User: The site on this target, a DUF11 domain-containing protein from Deinococcus, mixes strands with loops and oily side chains with charged ones. How can a 73-residue minibinder cover such a surface and make up for the water it displaces?

The target is: MLRSVALTLLCSFAALAEAPAVRVELSSMLVERDPKTQREVLKPPQAVRPGDVMLWTAKVINSSKADAQSVRLTIPVPKQTKYLAGTASILVLNSVKVIPQFSFDGGQHFATEPLKKRVLVYEGNRQVEKEVVVSPSEYTHIQWILPKLAAQSQVEATVRTQVR

The starting binder is: MKRVRIRNSKKTLEEVEREFDEAIEELKKSGEFTAEAYLKELNKFFEKLFKIGYFSEVEPEIPEDEEVEEEEE

Modelled complex:
């Protein structure tokens, strides 16, 4: 009886294993610029209008005691907005640069810029396939792959979009 | 190693975008589609996104011999 109770307690202790300790927190601010001073001011996102610029901040948090390996952070770009070129942050983790990748096909394929697609165009009377550079306004997703996120640490990725 | 998807919300951006599209279609059907009405719906859409964080997923890689409690849809 005493041995059975001890075994049960060990099983109960193992059942206290934590949930996944890597998470993401996303927040946003409106970016306003005084045309006279050229200074940018961040404001809470309210009364959004076409043409407004928003700053998105994704905080990736590892609250566990172990390093997290190969962490993918994916941020979709709402179709009511467009990605502003050059604004997805480059991260530096333990002296390693993490360069953002982009998708224009709903997150199915990711690549570093410039992204290219094949389109059919006319050259004279013939329809030929050409490779063209994808406009950043066509991007649907942004992804960072963090090789390692250290135990009990966090990192921030930022990106700007413009309301269509 | 295996990947485990961790979302900050059970709703997706696609679902919130669909709600916006349906609202716009209803305005068109009722004859109430104006620039002011569009702006009002656009702000409802962004308010939903700001409040509940539909945008983000993180996918850590974990050892294959670990069991993971999956989140319900």
């Amino acid at each position: 009886m005493l041995r059975s109770v001890a075994l049960t307690l060990l099983c109960s202790f193992a059942a206290l294993a934590e949930a996944p300790a890597v998470r993401v927190e996303l927040s946003s601010m409106l970016v306003e610029r005084d045309p006279k001073t050229q200074r940018e001011v961040l404001k809470p996102p309210q009364a959004v209008r076409p043409g407004d610029v928003m700053l998105w901040t994704a905080k990736v948090i590892n609250s566990s005691k172990a390093d997290a390996q190969s962490v993918r952070l994916t941020i979709p770009v709402p179709k009511q907005t467009k990605y502003l070129a050059g604004t997805a942050s480059i991260l530096v983790l333990n002296s390693v640069k993490v360069i953002p990748q982009f998708s224009f096909d709903g997150g199915q394929h990711f690549a570093t810029e410039p992204l290219k697609k094949r389109v059919l165009v006319y050259e004279g009377n013939r329809q030929v396939e050409k490779e063209v550079v994808v406009s950043p306004s066509e991007y649907t997703h942004i992804q960072w792959i963090l090789p390692k996120l250290a135990a009990q640490s966090q990192v921030e990725a930022t990106v700007r979009t413009q309301v269509r | 190693m295996k990947r485990v998807r961790i979302r900050n919300s059970k709703k997706t951006l696609e679902e919130v975008e669909r709600e916006f599209d349906e609202a716009i279609e209803e305005l068109k059907k009722s004859g109430e589609f104006t620039a002011e009405a569009y702006l009002k719906e656009l702000n409802k859409f962004f308010e939903k996104l700001f409040k509940i964080g539909y945008f983000s997923e993180v996918e850590p890689e974990i050892p294959e011999d670990e069991e993971v409690e999956e989140e319900e849809e």

Advisor: It has to offer a matching shape and new partners for the polar groups it buries. The starting design has no reliably predicted position on the target. All structures and binding effects here are calculated, and only experiments could confirm them.

User: What does D21N do in the binder's first helix?

Advisor: It is predicted to be harmless, but no help. Asparagine removes the negative charge at much the same size. Neither version settles into a dependable pose, so there are no contacts to compare, and the starting design stays.

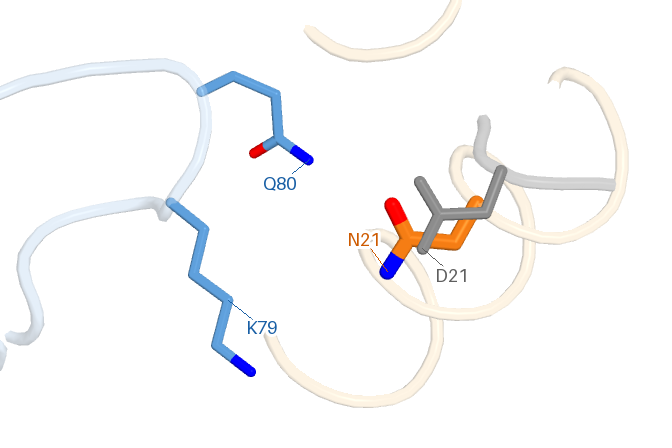
D21N near target K79 and Q80, with the old side chain in gray, the new one in orange and target residues in blue. Throughout, dashed lines are the polar contacts of just the one model drawn; the text counts only contacts that most of the models share.

User: And E61L, in the binder's second strand?

Advisor: Computed binding stays about level. Trading a charged side chain for an oily one leaves the placement just as uncertain, and the change is not kept.

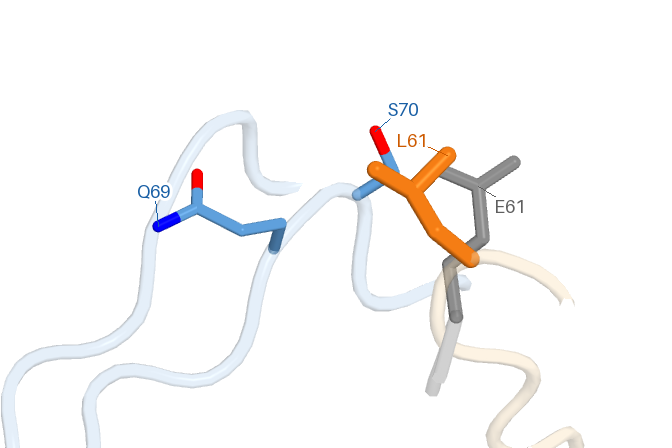
E61L with target Q69 and S70.

User: What about E59D, in the same strand?

Advisor: The modelled interface improves, making this the best design so far. A credible pose now appears, in which binder D59 lies against target R72, forms a salt bridge with it and hydrogen-bonds to it backbone to backbone, as paired strands do. The shorter acid may help settle that pairing, though there are no trustworthy earlier contacts for comparison.

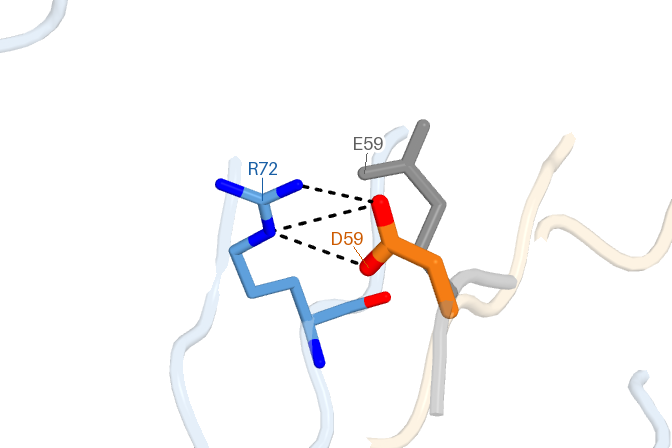
E59D with target R72.

User: The next mutant combines I52K, D59E and P60V. How does it fare?

Advisor: It is predicted to bind more tightly, and all three changes carry forward. Position 52, in the binder's second helix, makes no lasting target contact before or after. The restored E59 keeps the backbone bond to target R72 but loses the side-chain interactions. Binder P60 touched target V22, and V60 reaches V71 as well. Valine suits a strand and has the backbone NH that proline lacks, a plausible benefit, but no single change can take the credit.

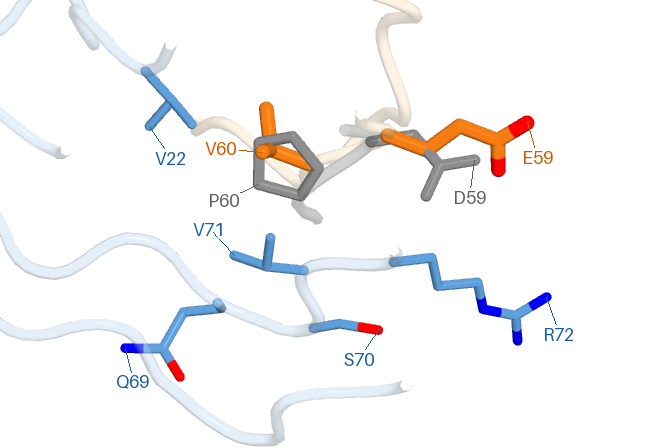
P60V and D59E with target V22, Q69, S70, V71 and R72.

User: What happens with F55E, E61K and E66K together?

Advisor: Computed binding goes down, so the mutant is dropped. Binder F55, in a loop, rested on target L26, W56 and P76, a nonpolar patch that glutamate does not engage. Binder E61 had a backbone bond to target Q69 and touched S70, whereas K61 brings a positive charge close to target R72. Loop position 66 loses only glancing contacts, and binder R3 also lets go of target S70 and R72. Lost packing and charge repulsion could both contribute.

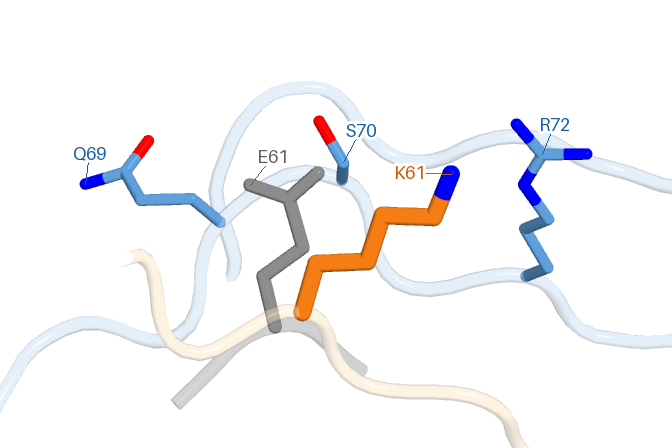
E61K with target Q69, S70 and R72.

User: How about L13I, in the first helix?

Advisor: The prediction is essentially unchanged. Both side chains sit against target P76 and P78, suggesting that either nonpolar shape serves. A salt bridge appears between binder E59 and target R72 without a clear gain, and L13 stays.

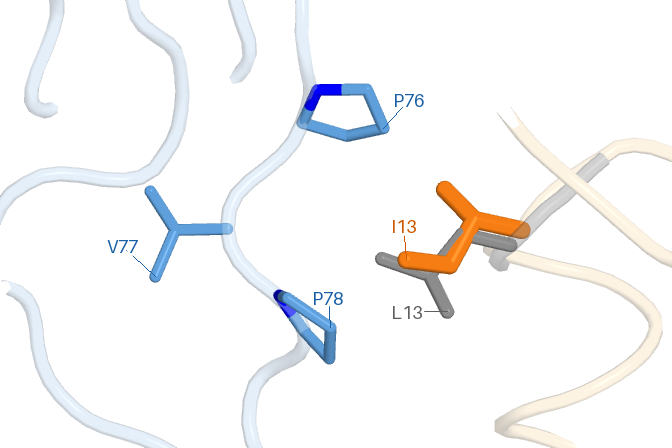
L13I with target P76, V77 and P78.

User: And E17Y, one turn along?

Advisor: This change is predicted to be harmful and is not kept. Binder E17 lies along target K79 and hydrogen-bonds to its backbone. Tyrosine does both and also touches target P78, but binder L13 loses that proline and binder R3 loses its hydrogen bonds to target S70. The ring may displace its neighbour, and it gives up a negative charge near a lysine.

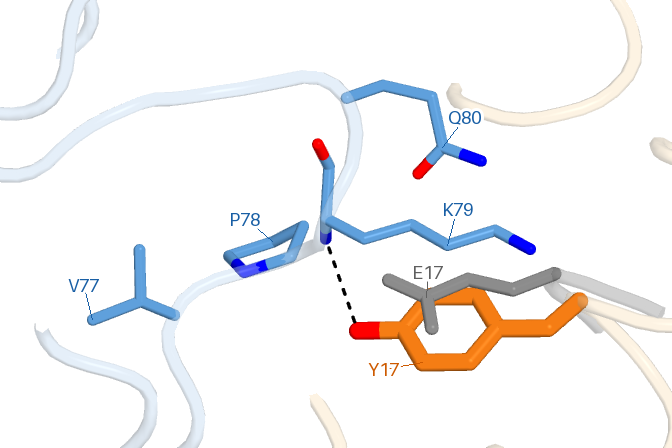
E17Y with target V77, P78, K79 and Q80.

User: What does Y54M do, in the loop after the second helix?

Advisor: Computed binding goes up, and this becomes the best design so far. The binder's tyrosine had no consistent contact, while methionine nestles against target L26, W56 and P78. A flexible, nonpolar chain probably fits this patch more easily than a rigid ring with a hydroxyl. Binder E59 also gains a salt bridge with target R72, although binder R3 loses some contact with target S70 and R72.

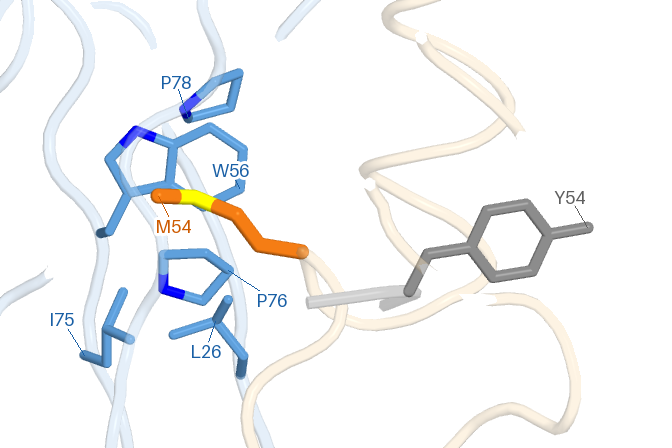
Y54M with target L26, W56, I75, P76 and P78, the old binder overlaid on the new pose.

User: What about N8L, in the loop before the first helix?

Advisor: The modelled interface deteriorates sharply, so N8 stays. The asparagine only grazed target V24, and leucine finds no stable partner. Elsewhere, binder R3, F50 and V58 lose contacts with target S70, V48 and V60, respectively. The local contacts cannot explain so large a drop. Asparagine may support the loop's shape, since it adopts turn geometries that leucine disfavors.

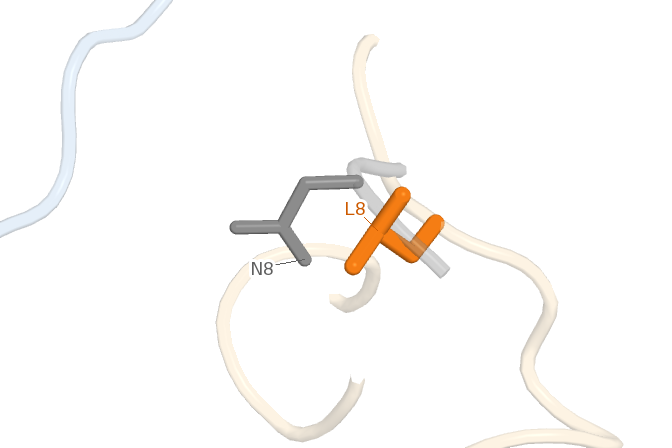
N8L with the old binder overlaid on the new pose and no target residue near enough to draw.

User: Back at position 21, what does D21Q do?

Advisor: The mutant is predicted to bind more weakly and is set aside. Binder D21 now forms a salt bridge with target K79, whereas neutral glutamine merely brushes target Q80. The lost charge pair is the likely cause. D21N also removed that charge, with little effect, but in a design that had no settled pose.

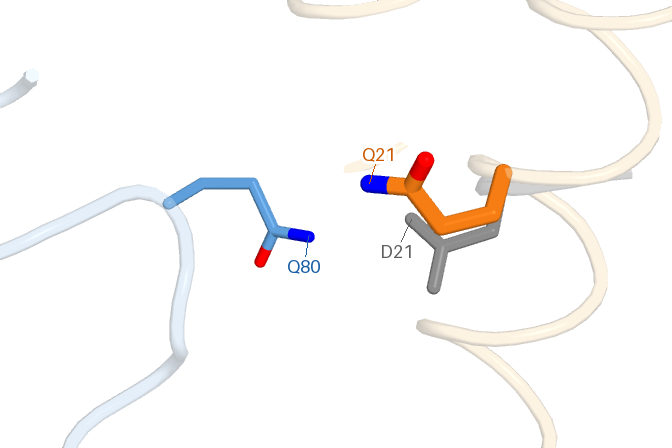
D21Q with target Q80, the old binder overlaid on the new pose.

User: How do F20Y, E57D and E59R work out together?

Advisor: Computed binding falls steeply, and none is kept. Position 20, in the first helix, touches target Q80 with either ring. The second strand, however, slips. Binder E57 and E59 had backbone bonds to target T74 and R72, but now R59 pairs with T74, E61 pairs with R72, and D57 lies against target P76. Replacing a salt-bridge partner of R72 with another arginine may encourage the shift, though its effect is not isolated.

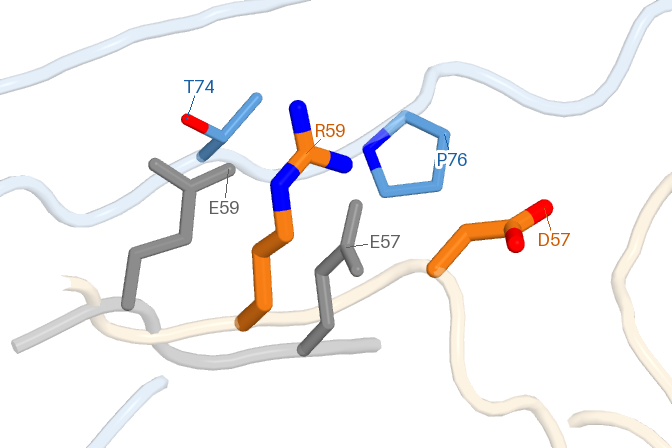
E59R and E57D with target T74 and P76, the old binder overlaid on the new pose.

User: And E71Y, in the binder's tail?

Advisor: It is predicted to be harmless, with no real gain, so E71 remains. Neither side chain holds on to the target, which probably explains the indifference.

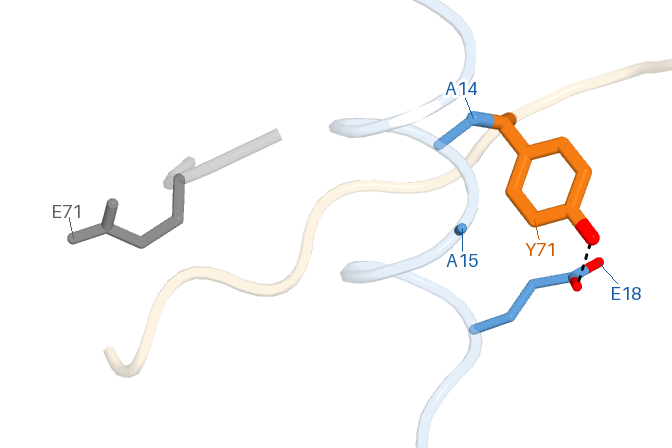
E71Y with target A14, A15 and E18, the old binder overlaid on the new pose.

User: What comes of combining L13P, F50D and E61Y?

Advisor: This mutant is predicted to bind far more weakly and is discarded. Binder F50, in the second helix, covered target S28, P45, V48, M54 and W56. Aspartate hydrogen-bonds to S28 but abandons the nonpolar residues. Binder P13 keeps target P76 and loses P78, while Y61 retains the contacts of E61. A charge in an oily patch and a proline in a helix are both plausible costs, and this mutant cannot separate them.

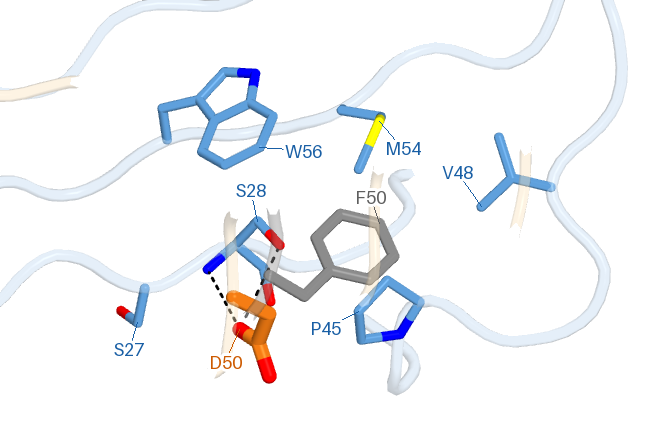
F50D with target S27, S28, P45, V48, M54 and W56.

User: What does the smaller step E17D do?

Advisor: The modelled interface deteriorates, so E17 stays. Aspartate still touches target K79 but loses the hydrogen bond to its backbone, presumably for lack of reach. Taken with E17Y, this suggests that neither the charge nor the hydrogen bond alone matches glutamate.

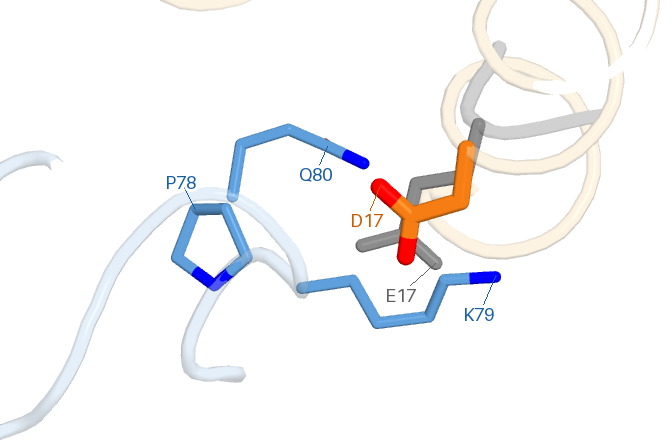
E17D with target P78, K79 and Q80.

User: How about F46L, in the second helix?

Advisor: It is predicted to be harmful, and F46 is retained. The binder's ring spans target V48, M54, T81 and V163, while leucine reaches only V48. The smaller side chain probably leaves this hollow underfilled.

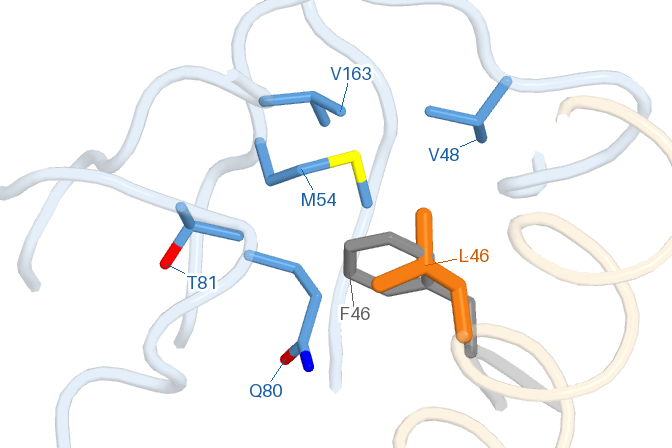
F46L with target V48, M54, Q80, T81 and V163.

User: And F50M, one turn further on?

Advisor: The change is predicted to be helpful and is kept. Methionine holds on to target P45 and W56 but gives up the ring's contacts with target S28, V48 and M54. Meanwhile, the binder's own M54 gains target I75, and binder P63 gains target A66. Local contacts alone do not explain the improvement, but a flexible side chain that is still nonpolar may let its neighbours settle better.

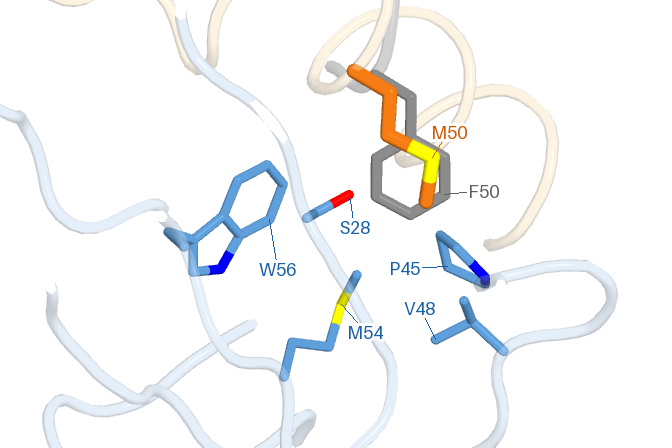
F50M with target S28, P45, V48, M54 and W56.

User: Which design comes out best overall?

Advisor: That last mutant, which differs from the start by F50M, I52K, Y54M and P60V. It has a confidently modelled interface and is predicted to bind far more tightly than the starting design.

Its sequence is: MKRVRIRNSKKTLEEVEREFDEAIEELKKSGEFTAEAYLKELNKFFEKLMKKGMFSEVEVEIPEDEEVEEEEE

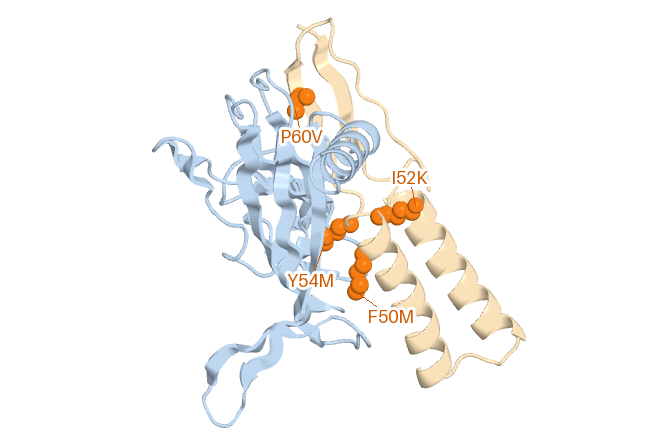
The final complex, with the target pale blue, the binder pale orange and side chains that differ from the start as orange spheres.

User: So what does this target want from a binder?

Advisor: The predictions favor a paired strand beside a nonpolar face. Binder E57, E59 and E61 make backbone bonds to target T74, R72 and Q69, while binder V58 and V60 supply nonpolar packing. On the face, they favor a large ring at binder position 46, flexible methionines at 50 and 54 around target W56, and leucine or isoleucine at 13 against target P76 and P78. Near target K79, they favor glutamate at binder position 17 and aspartate at 21, with asparagine retained in the loop at 8.

They argue against shrinking binder F46, altering those acids or putting leucine at 8. Less certainly, because these came in combinations, they disfavor new positive charges near target R72, acids at binder positions 50 and 55, and proline in the first helix.